Researcher: How does a small protein grip an exposed strand edge, where backbone groups need hydrogen bonds and greasy side chains sit among charged ones? That is the problem posed by archaeal 50S ribosomal protein L24e.

Target: MPKCTFCGNELTKGTGKMFVHTSGKIDFFCSSKCEKNMLELKRKPLNVRWTQEYRREHKKGINIEAKAESGTEQKAQPKSSGGKK

Starting minibinder: SDDDEDELLAKAPSDAMKAEILAKRPVSLEDVAEIVKEIIRRLAKSGLRPAALLERDDEDENKFKLNIYRADKDTFREIVRMLRENGFVVKVN

Backbone model:
């Protein structure tokens, strides 16, 4: 399923707007709001509070400190308490 | 099931596409986008840099709105010509 390039919401196949870049990359927009924000107003999704990209980037900072325990560790604990498995 | 898409995807966009548009079901937005992408790709080989915004018409599911960006008059005219070669009826707004 494609997602809106600006807001990040999923699109139904065959709906919305498609922007075809010179390179052949295709951007998807769910509505005129997203299209105008990206193409006319030249806004970045990261700078717009109601987008999924903004919300993911500005969630609680657990991921910053959890980098050592989730991204690179191969056996973080699946669900039980501590490491006493 | 997803096999009902194979017939449409296998067809070339010239005369076969015209017959299909007139005789069967509405052409998908994605199929039109692929034709537009090919047109843009060919112009990019010549050093031109156009881009396009494609959407389906509100009132007729067989019609599409296409806005062209970064195209001078000659480039725009060429895009229209290439669309007509692919079987589209093009009205310039």
């Amino acid at each position: 399923m494609p997602k809106c390039t600006f807001c990040g919401n999923e699109l139904t196949k065959g709906t919305g707007k498609m922007f075809v870049h010179t390179s052949g990359k295709i951007d998807f927009f769910c509505s005129s709001k997203c299209e105008k924000n990206m193409l006319e107003l030249k806004r970045k999704p990261l700078n717009v509070r109601w987008t999924q990209e903004y919300r993911r980037e500005h969630k609680k900072g657990i991921n910053i400190e959890a980098k050592a325990e989730s991204g690179t560790e191969q056996k973080a604990q699946p669900k039980s308490s501590g490491g006493k498995k | 099931s997803d096999d009902d898409e194979d017939e449409l995807l296998a067809k070339a966009p010239s005369d076969a596409m015209k017959a299909e548009i007139l005789a069967k079901r509405p052409v998908s937005l994605e199929d039109v986008a692929e034709i537009v992408k090919e047109i843009i790709r060919r112009l990019a080989k010549s050093g031109l840099r156009p881009a396009a915004l494609l959407e389906r018409d509100d009132e007729d599911e067989n019609k599409f709105k296409l806005n062209i960006y970064r195209a001078d008059k000659d480039t725009f005219r060429e895009i229209v010509r290439m669309l007509r070669e692919n079987g589209f009826v093009v009205k310039v707004n």

Modeller: Every structure and binding outcome here is computed, not measured. The binder's second strand pairs with target M18 and V20 through the backbone, while its second helix covers their side chains. Each step is compared with the reference, the best design so far. Residues are the binder's unless labelled as the target's.

Researcher: Take K37→E + A51→K. Helix residue K37 touches target V20 and G24, and strand residue A51 touches target F19.

Modeller: This is expected to be a weaker binder, so the reference stands. No reliable pose emerges. Either new charge could disturb nonpolar packing.

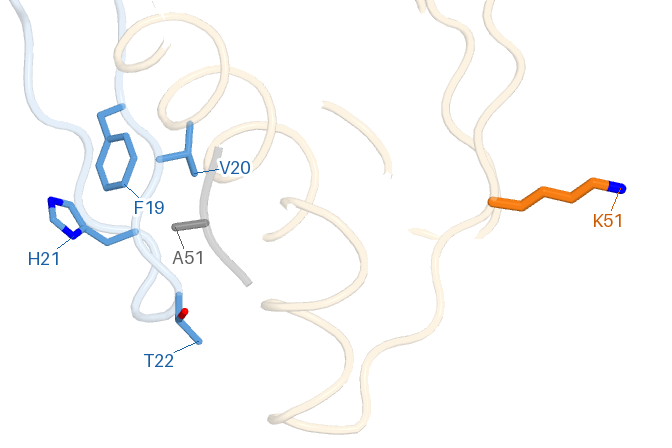
A51→K near target F19, V20 and H21, with the old side chain gray, the new orange and the target blue. In every panel, a dashed line is a polar contact in that particular model; only those that persist from model to model count as bonds in the text.

Researcher: What about L9→I + S14→R, in the first helix and following loop? Neither position holds a steady contact.

Modeller: The pair is expected to make a stronger binder and becomes the reference. Neither new residue engages steadily. R41 gains target G24 while V36 loses target V20, which hardly explains the gain.

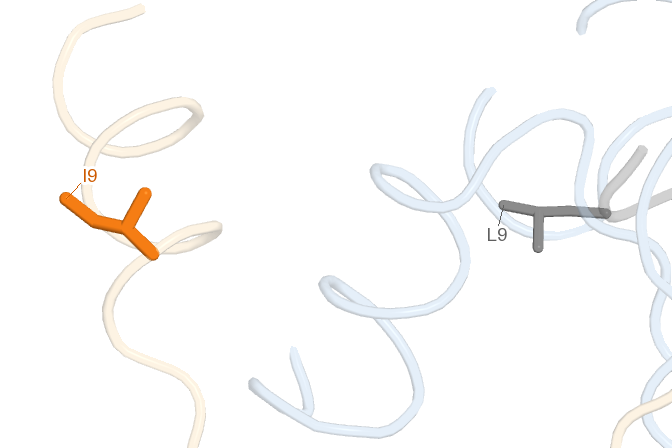
L9→I, with no target residue close enough to draw.

Researcher: And A33→F + P50→V? Helix residue A33 touches target M18, and loop residue P50's backbone hydrogen-bonds to target T22.

Modeller: A stronger binder is expected, and both edits are kept. The pose shifts, with F33 spanning target K17, M18 and F28, while V50 only grazes the target. The ring plausibly covers surface alanine cannot reach, though the edits share the credit.

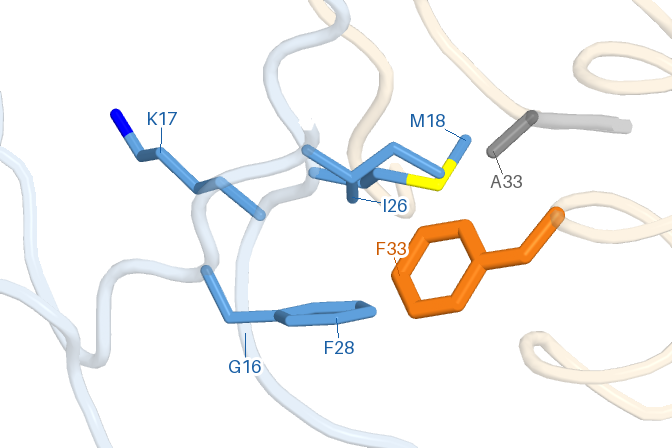
A33→F beside target K17, M18 and F28.

Researcher: E5→D shortens a first-helix residue with no steady contact.

Modeller: Predicted binding is about unchanged, so E5 stays. D5 packs against target H21 and T22 and hydrogen-bonds to the latter, but A51 and Y69 lose target F19, perhaps cancelling the benefit.

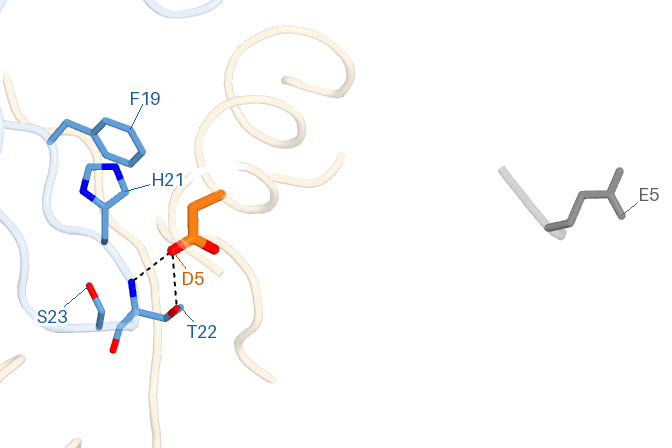
E5→D near target H21, T22 and S23.

Researcher: A52→Q + R56→E? On the pairing strand, A52 bonds backbone to backbone with target V20, and R56 hydrogen-bonds to target G14's backbone.

Modeller: We should expect a far weaker binder, with no dependable pose. Glutamine may crowd the pairing, or glutamate may fail to replace arginine as a hydrogen-bond donor.

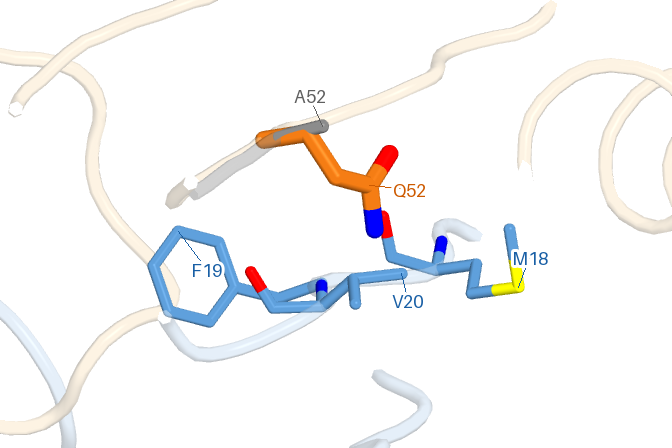
A52→Q beside target M18, F19 and V20.

Researcher: Does F33→M matter, given the ring's contacts with target K17, M18 and F28?

Modeller: It is expected to bind about equally well, and F33 stays. Methionine retains target M18 and F28, suggesting a long, flexible chain can replace the ring.

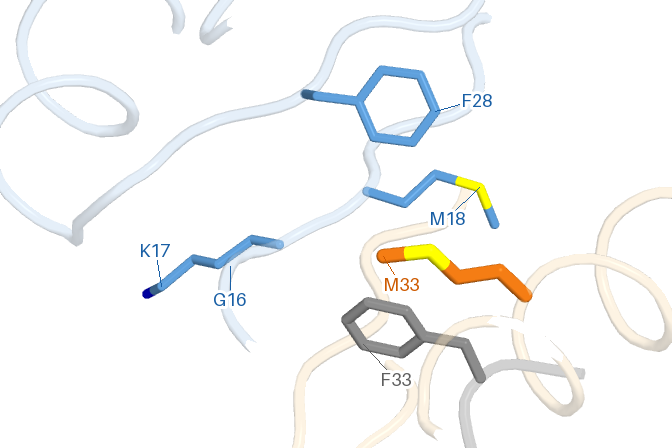
F33→M near target M18 and F28.

Researcher: And F33→V, at that same patch?

Modeller: Valine is expected to give a weaker binder. It touches target M18 and I26, the pose shifts, and V36 loses target M18. It is probably too short to reach target F28.

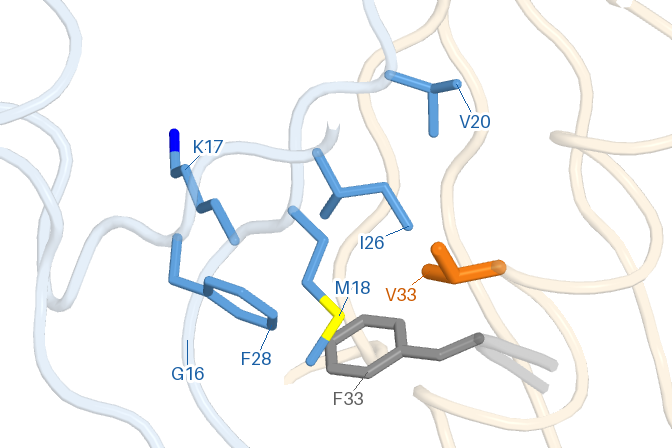
F33→V near target M18, I26 and F28.

Researcher: Consider V50→Y + R56→N. V50 grazes target V20, H21 and T22, while R56 bonds to target G14.

Modeller: The expectation is a far weaker binder. Yet Y50 still grazes those residues, and N56 keeps the bond and adds backbone pairing with target G16. The contacts don't explain the loss.

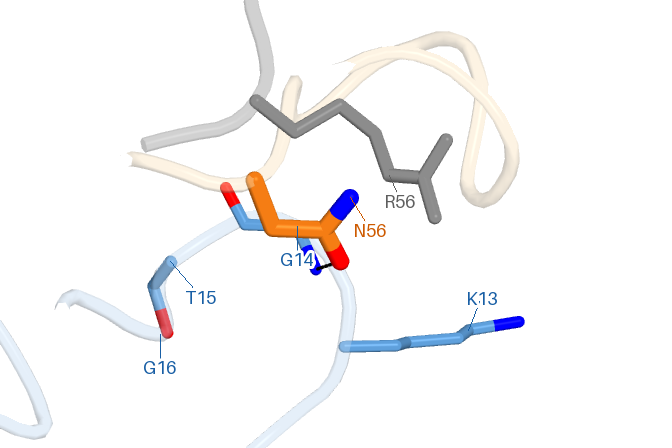
R56→N beside target G14, T15 and G16.

Researcher: E30→D + L53→Y? Helix residue E30 hydrogen-bonds to target G14's backbone, and strand residue L53 packs against target F19 and E35.

Modeller: That is expected to be a weaker binder. Y53 adds contact with target K17 and a hydrogen bond to target E35, but D30 trades its bond for contact with target M1. Aspartate's shorter reach may be the cost.

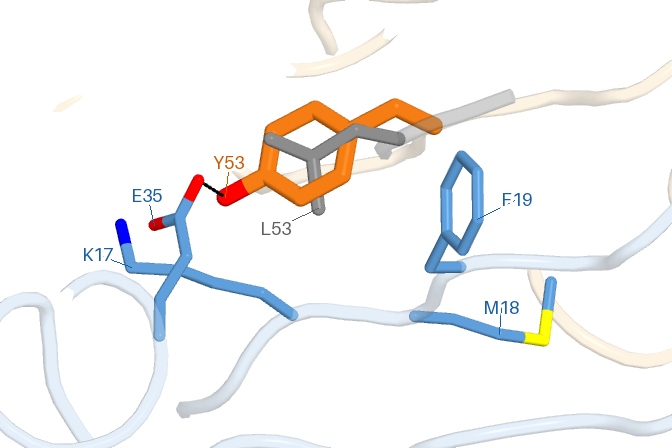
L53→Y among target K17, F19 and E35.

Researcher: What of F33→L, again replacing the ring on target K17, M18 and F28?

Modeller: Expect a weaker binder. Leucine touches target M18 and F28, as methionine does, but V36 loses target M18, as with valine. Branched chains may fit this patch less well.

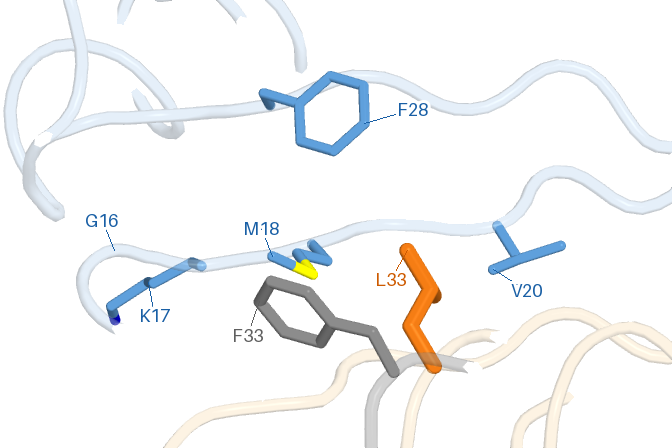
F33→L near target M18 and F28.

Researcher: Next is L29→F + E55→R. Helix residue L29 rests on target G14 and T15, and strand residue E55 forms a salt bridge with target K17.

Modeller: Together they are expected to yield a weaker binder. F29 adds target G16, but R55 puts positive charge beside target K17, probably turning attraction into repulsion.

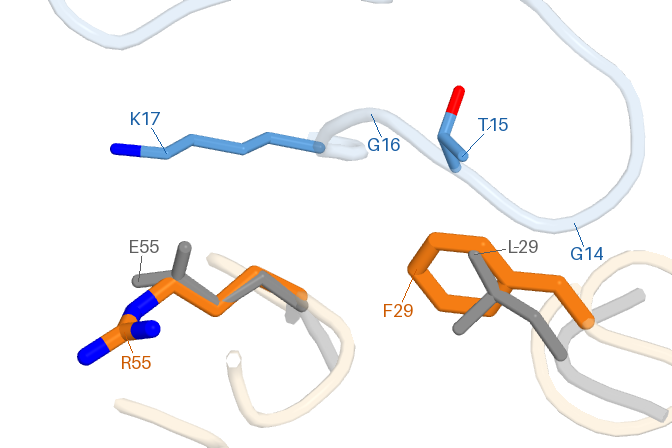
L29→F + E55→R near target G14, T15, G16 and K17.

Researcher: L29→S + V50→N makes both positions polar. L29 covers target G14 and T15, whereas V50 only skims the surface.

Modeller: A far weaker binder is expected. S29 just brushes target G14, and N50 remains peripheral. Lost nonpolar packing is plausible, though either edit could be responsible.

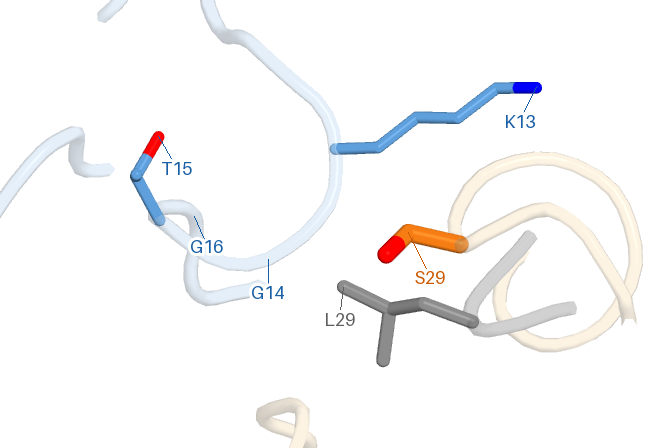
L29→S near target G14 and T15.

Researcher: P13→Y changes a loop residue with no steady contact.

Modeller: This is expected to be a far stronger binder, and it becomes the reference. Y13 lies against target helix residues E35, K36, L39 and E40, hydrogen-bonding to the first. E5 now bonds to target T22, and E7 pairs with target K42. Tyrosine probably anchors this region, its ring covering the helix while its hydroxyl suits the acid.

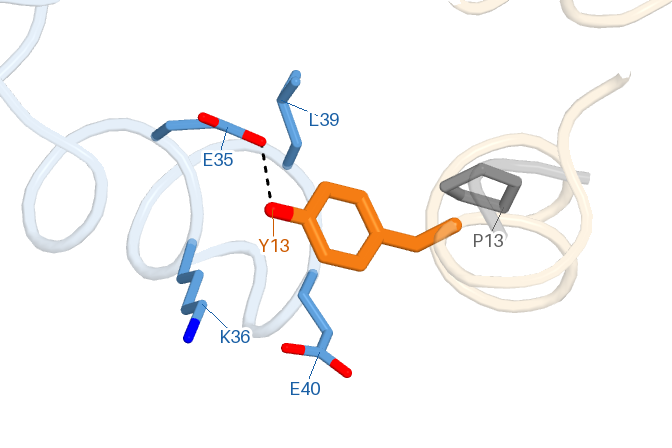
P13→Y beside target E35, K36, L39 and E40.

Researcher: R56→M + Y69→H? R56 now only brushes target G14, while third-strand Y69 packs against target F19.

Modeller: The result is expected to be a far weaker binder. M56 touches target G14, but H69 scarcely reaches target F19, and the E5 and E7 contacts vanish. Reduced aromatic packing may contribute.

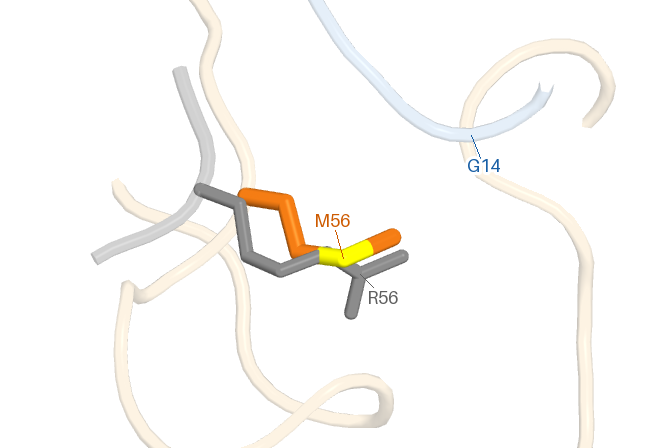
R56→M beside target G14.

Researcher: How about L29→F alone, replacing the leucine on target G14 and T15?

Modeller: On its own it is expected to make a weaker binder. F29 touches target G14, G16 and M18, while F33 loses target F28 and I9 loses target F19. The extra bulk seems to disturb neighbouring packing.

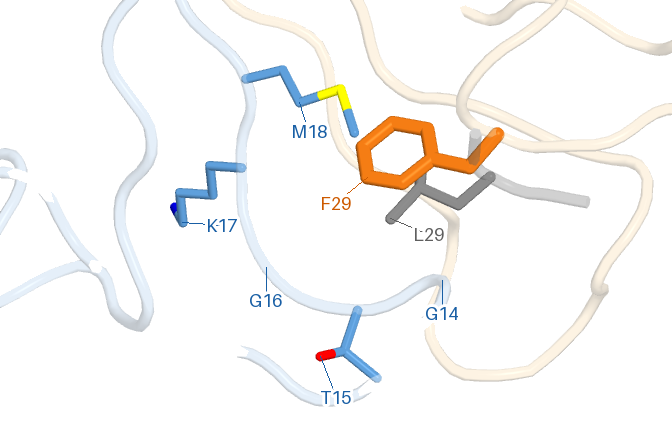
L29→F near target G14, G16 and M18.

Researcher: A10→V + R49→K? First-helix A10 touches target E40 and K42, and loop residue R49 grazes target T22.

Modeller: Expect a far weaker binder. K49 still grazes, V10 keeps only target K42, E7's salt bridge breaks and Y13 loses target K36. Valine may wedge the helices apart, though it isn't isolated here.

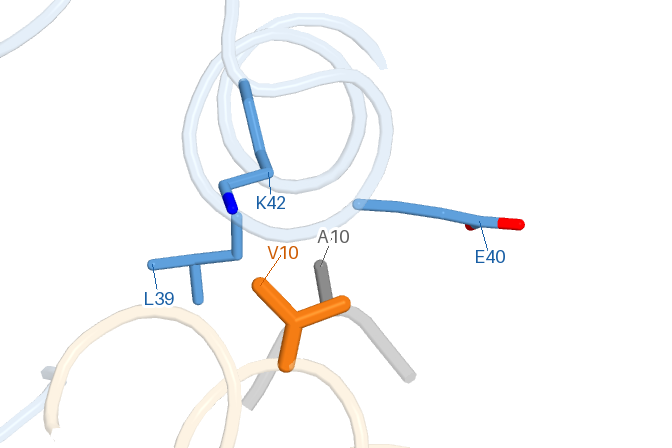
A10→V near target L39, E40 and K42.

Researcher: E5→H + E7→Q? E5 packs against and bonds to target T22, and E7 pairs with target K42.

Modeller: These are expected to produce a far weaker binder. H5 keeps only the hydrogen bond, Q7 scarcely meets target K42, and A10 and Y13 each lose a contact. Removing the charge pair may loosen this region.

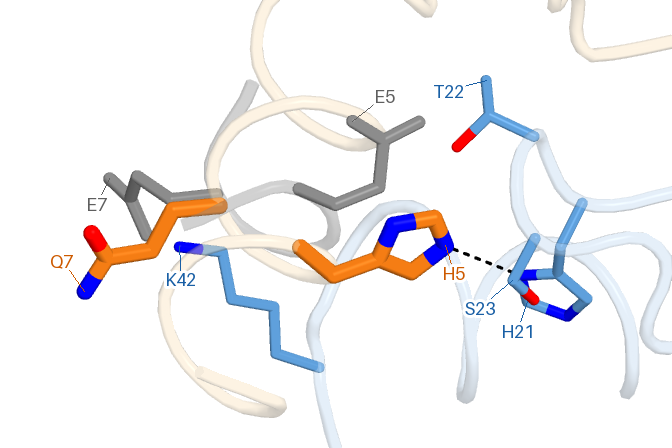
E5→H + E7→Q near target T22 and K42.

Researcher: And R49→Y + E55→L? R49 skims target T22, while E55 pairs with target K17 but lies near acidic target E35.

Modeller: A far weaker binder is the expectation. Y49 stays marginal, and L55 touches target K17 without a salt bridge. That loss may outweigh any relief from repulsion, though position 49 could also matter.

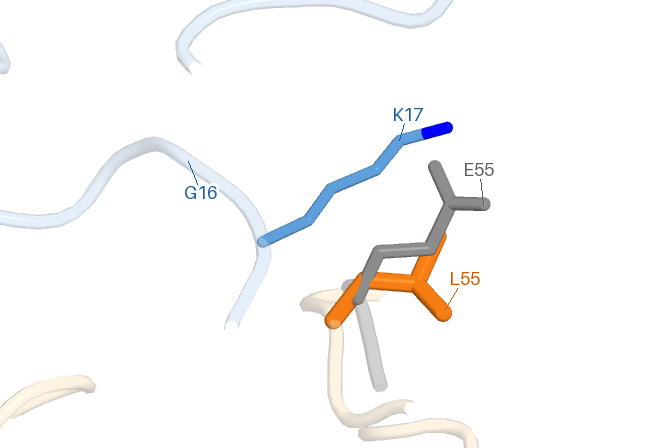
E55→L beside target G16 and K17.

Researcher: Which design is best overall?

Modeller: The one carrying L9→I + P13→Y + S14→R + A33→F + P50→V. It is expected to be a far stronger binder than the start, with a confidently predicted interface in which R14 also pairs with target E40.

Final sequence: SDDDEDELIAKAYRDAMKAEILAKRPVSLEDVFEIVKEIIRRLAKSGLRVAALLERDDEDENKFKLNIYRADKDTFREIVRMLRENGFVVKVN

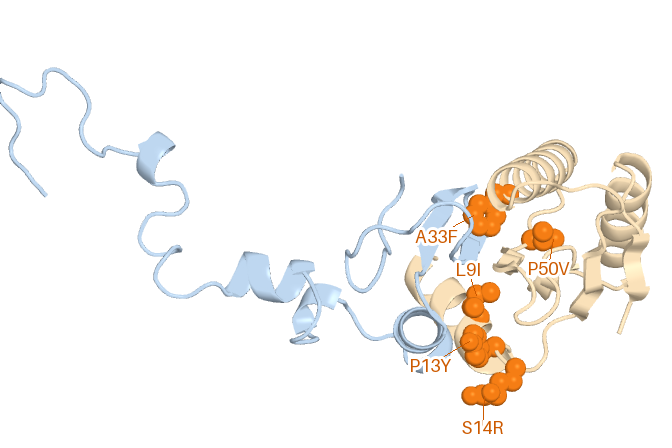
The final complex, with the target pale blue, the binder pale orange and changed side chains as orange spheres.

Researcher: So what does this target want?

Modeller: The predictions favor backbone pairing from A52 and L54 to target V20 and M18, with I9, A51, L53 and Y69 around target F19. They favor phenylalanine or methionine at 33, reaching target M18 and F28, and tyrosine at 13 against the target helix. They disfavor valine or leucine at 33 and phenylalanine in place of L29.

Paired edits suggest, less firmly, keeping acids at 7 and 55 for target K42 and K17, E30 for target G14, R56 beside it, and small residues at 10, 51 and 52. Avoid positive charge facing target K17, and additions that gain one contact by disturbing their neighbours.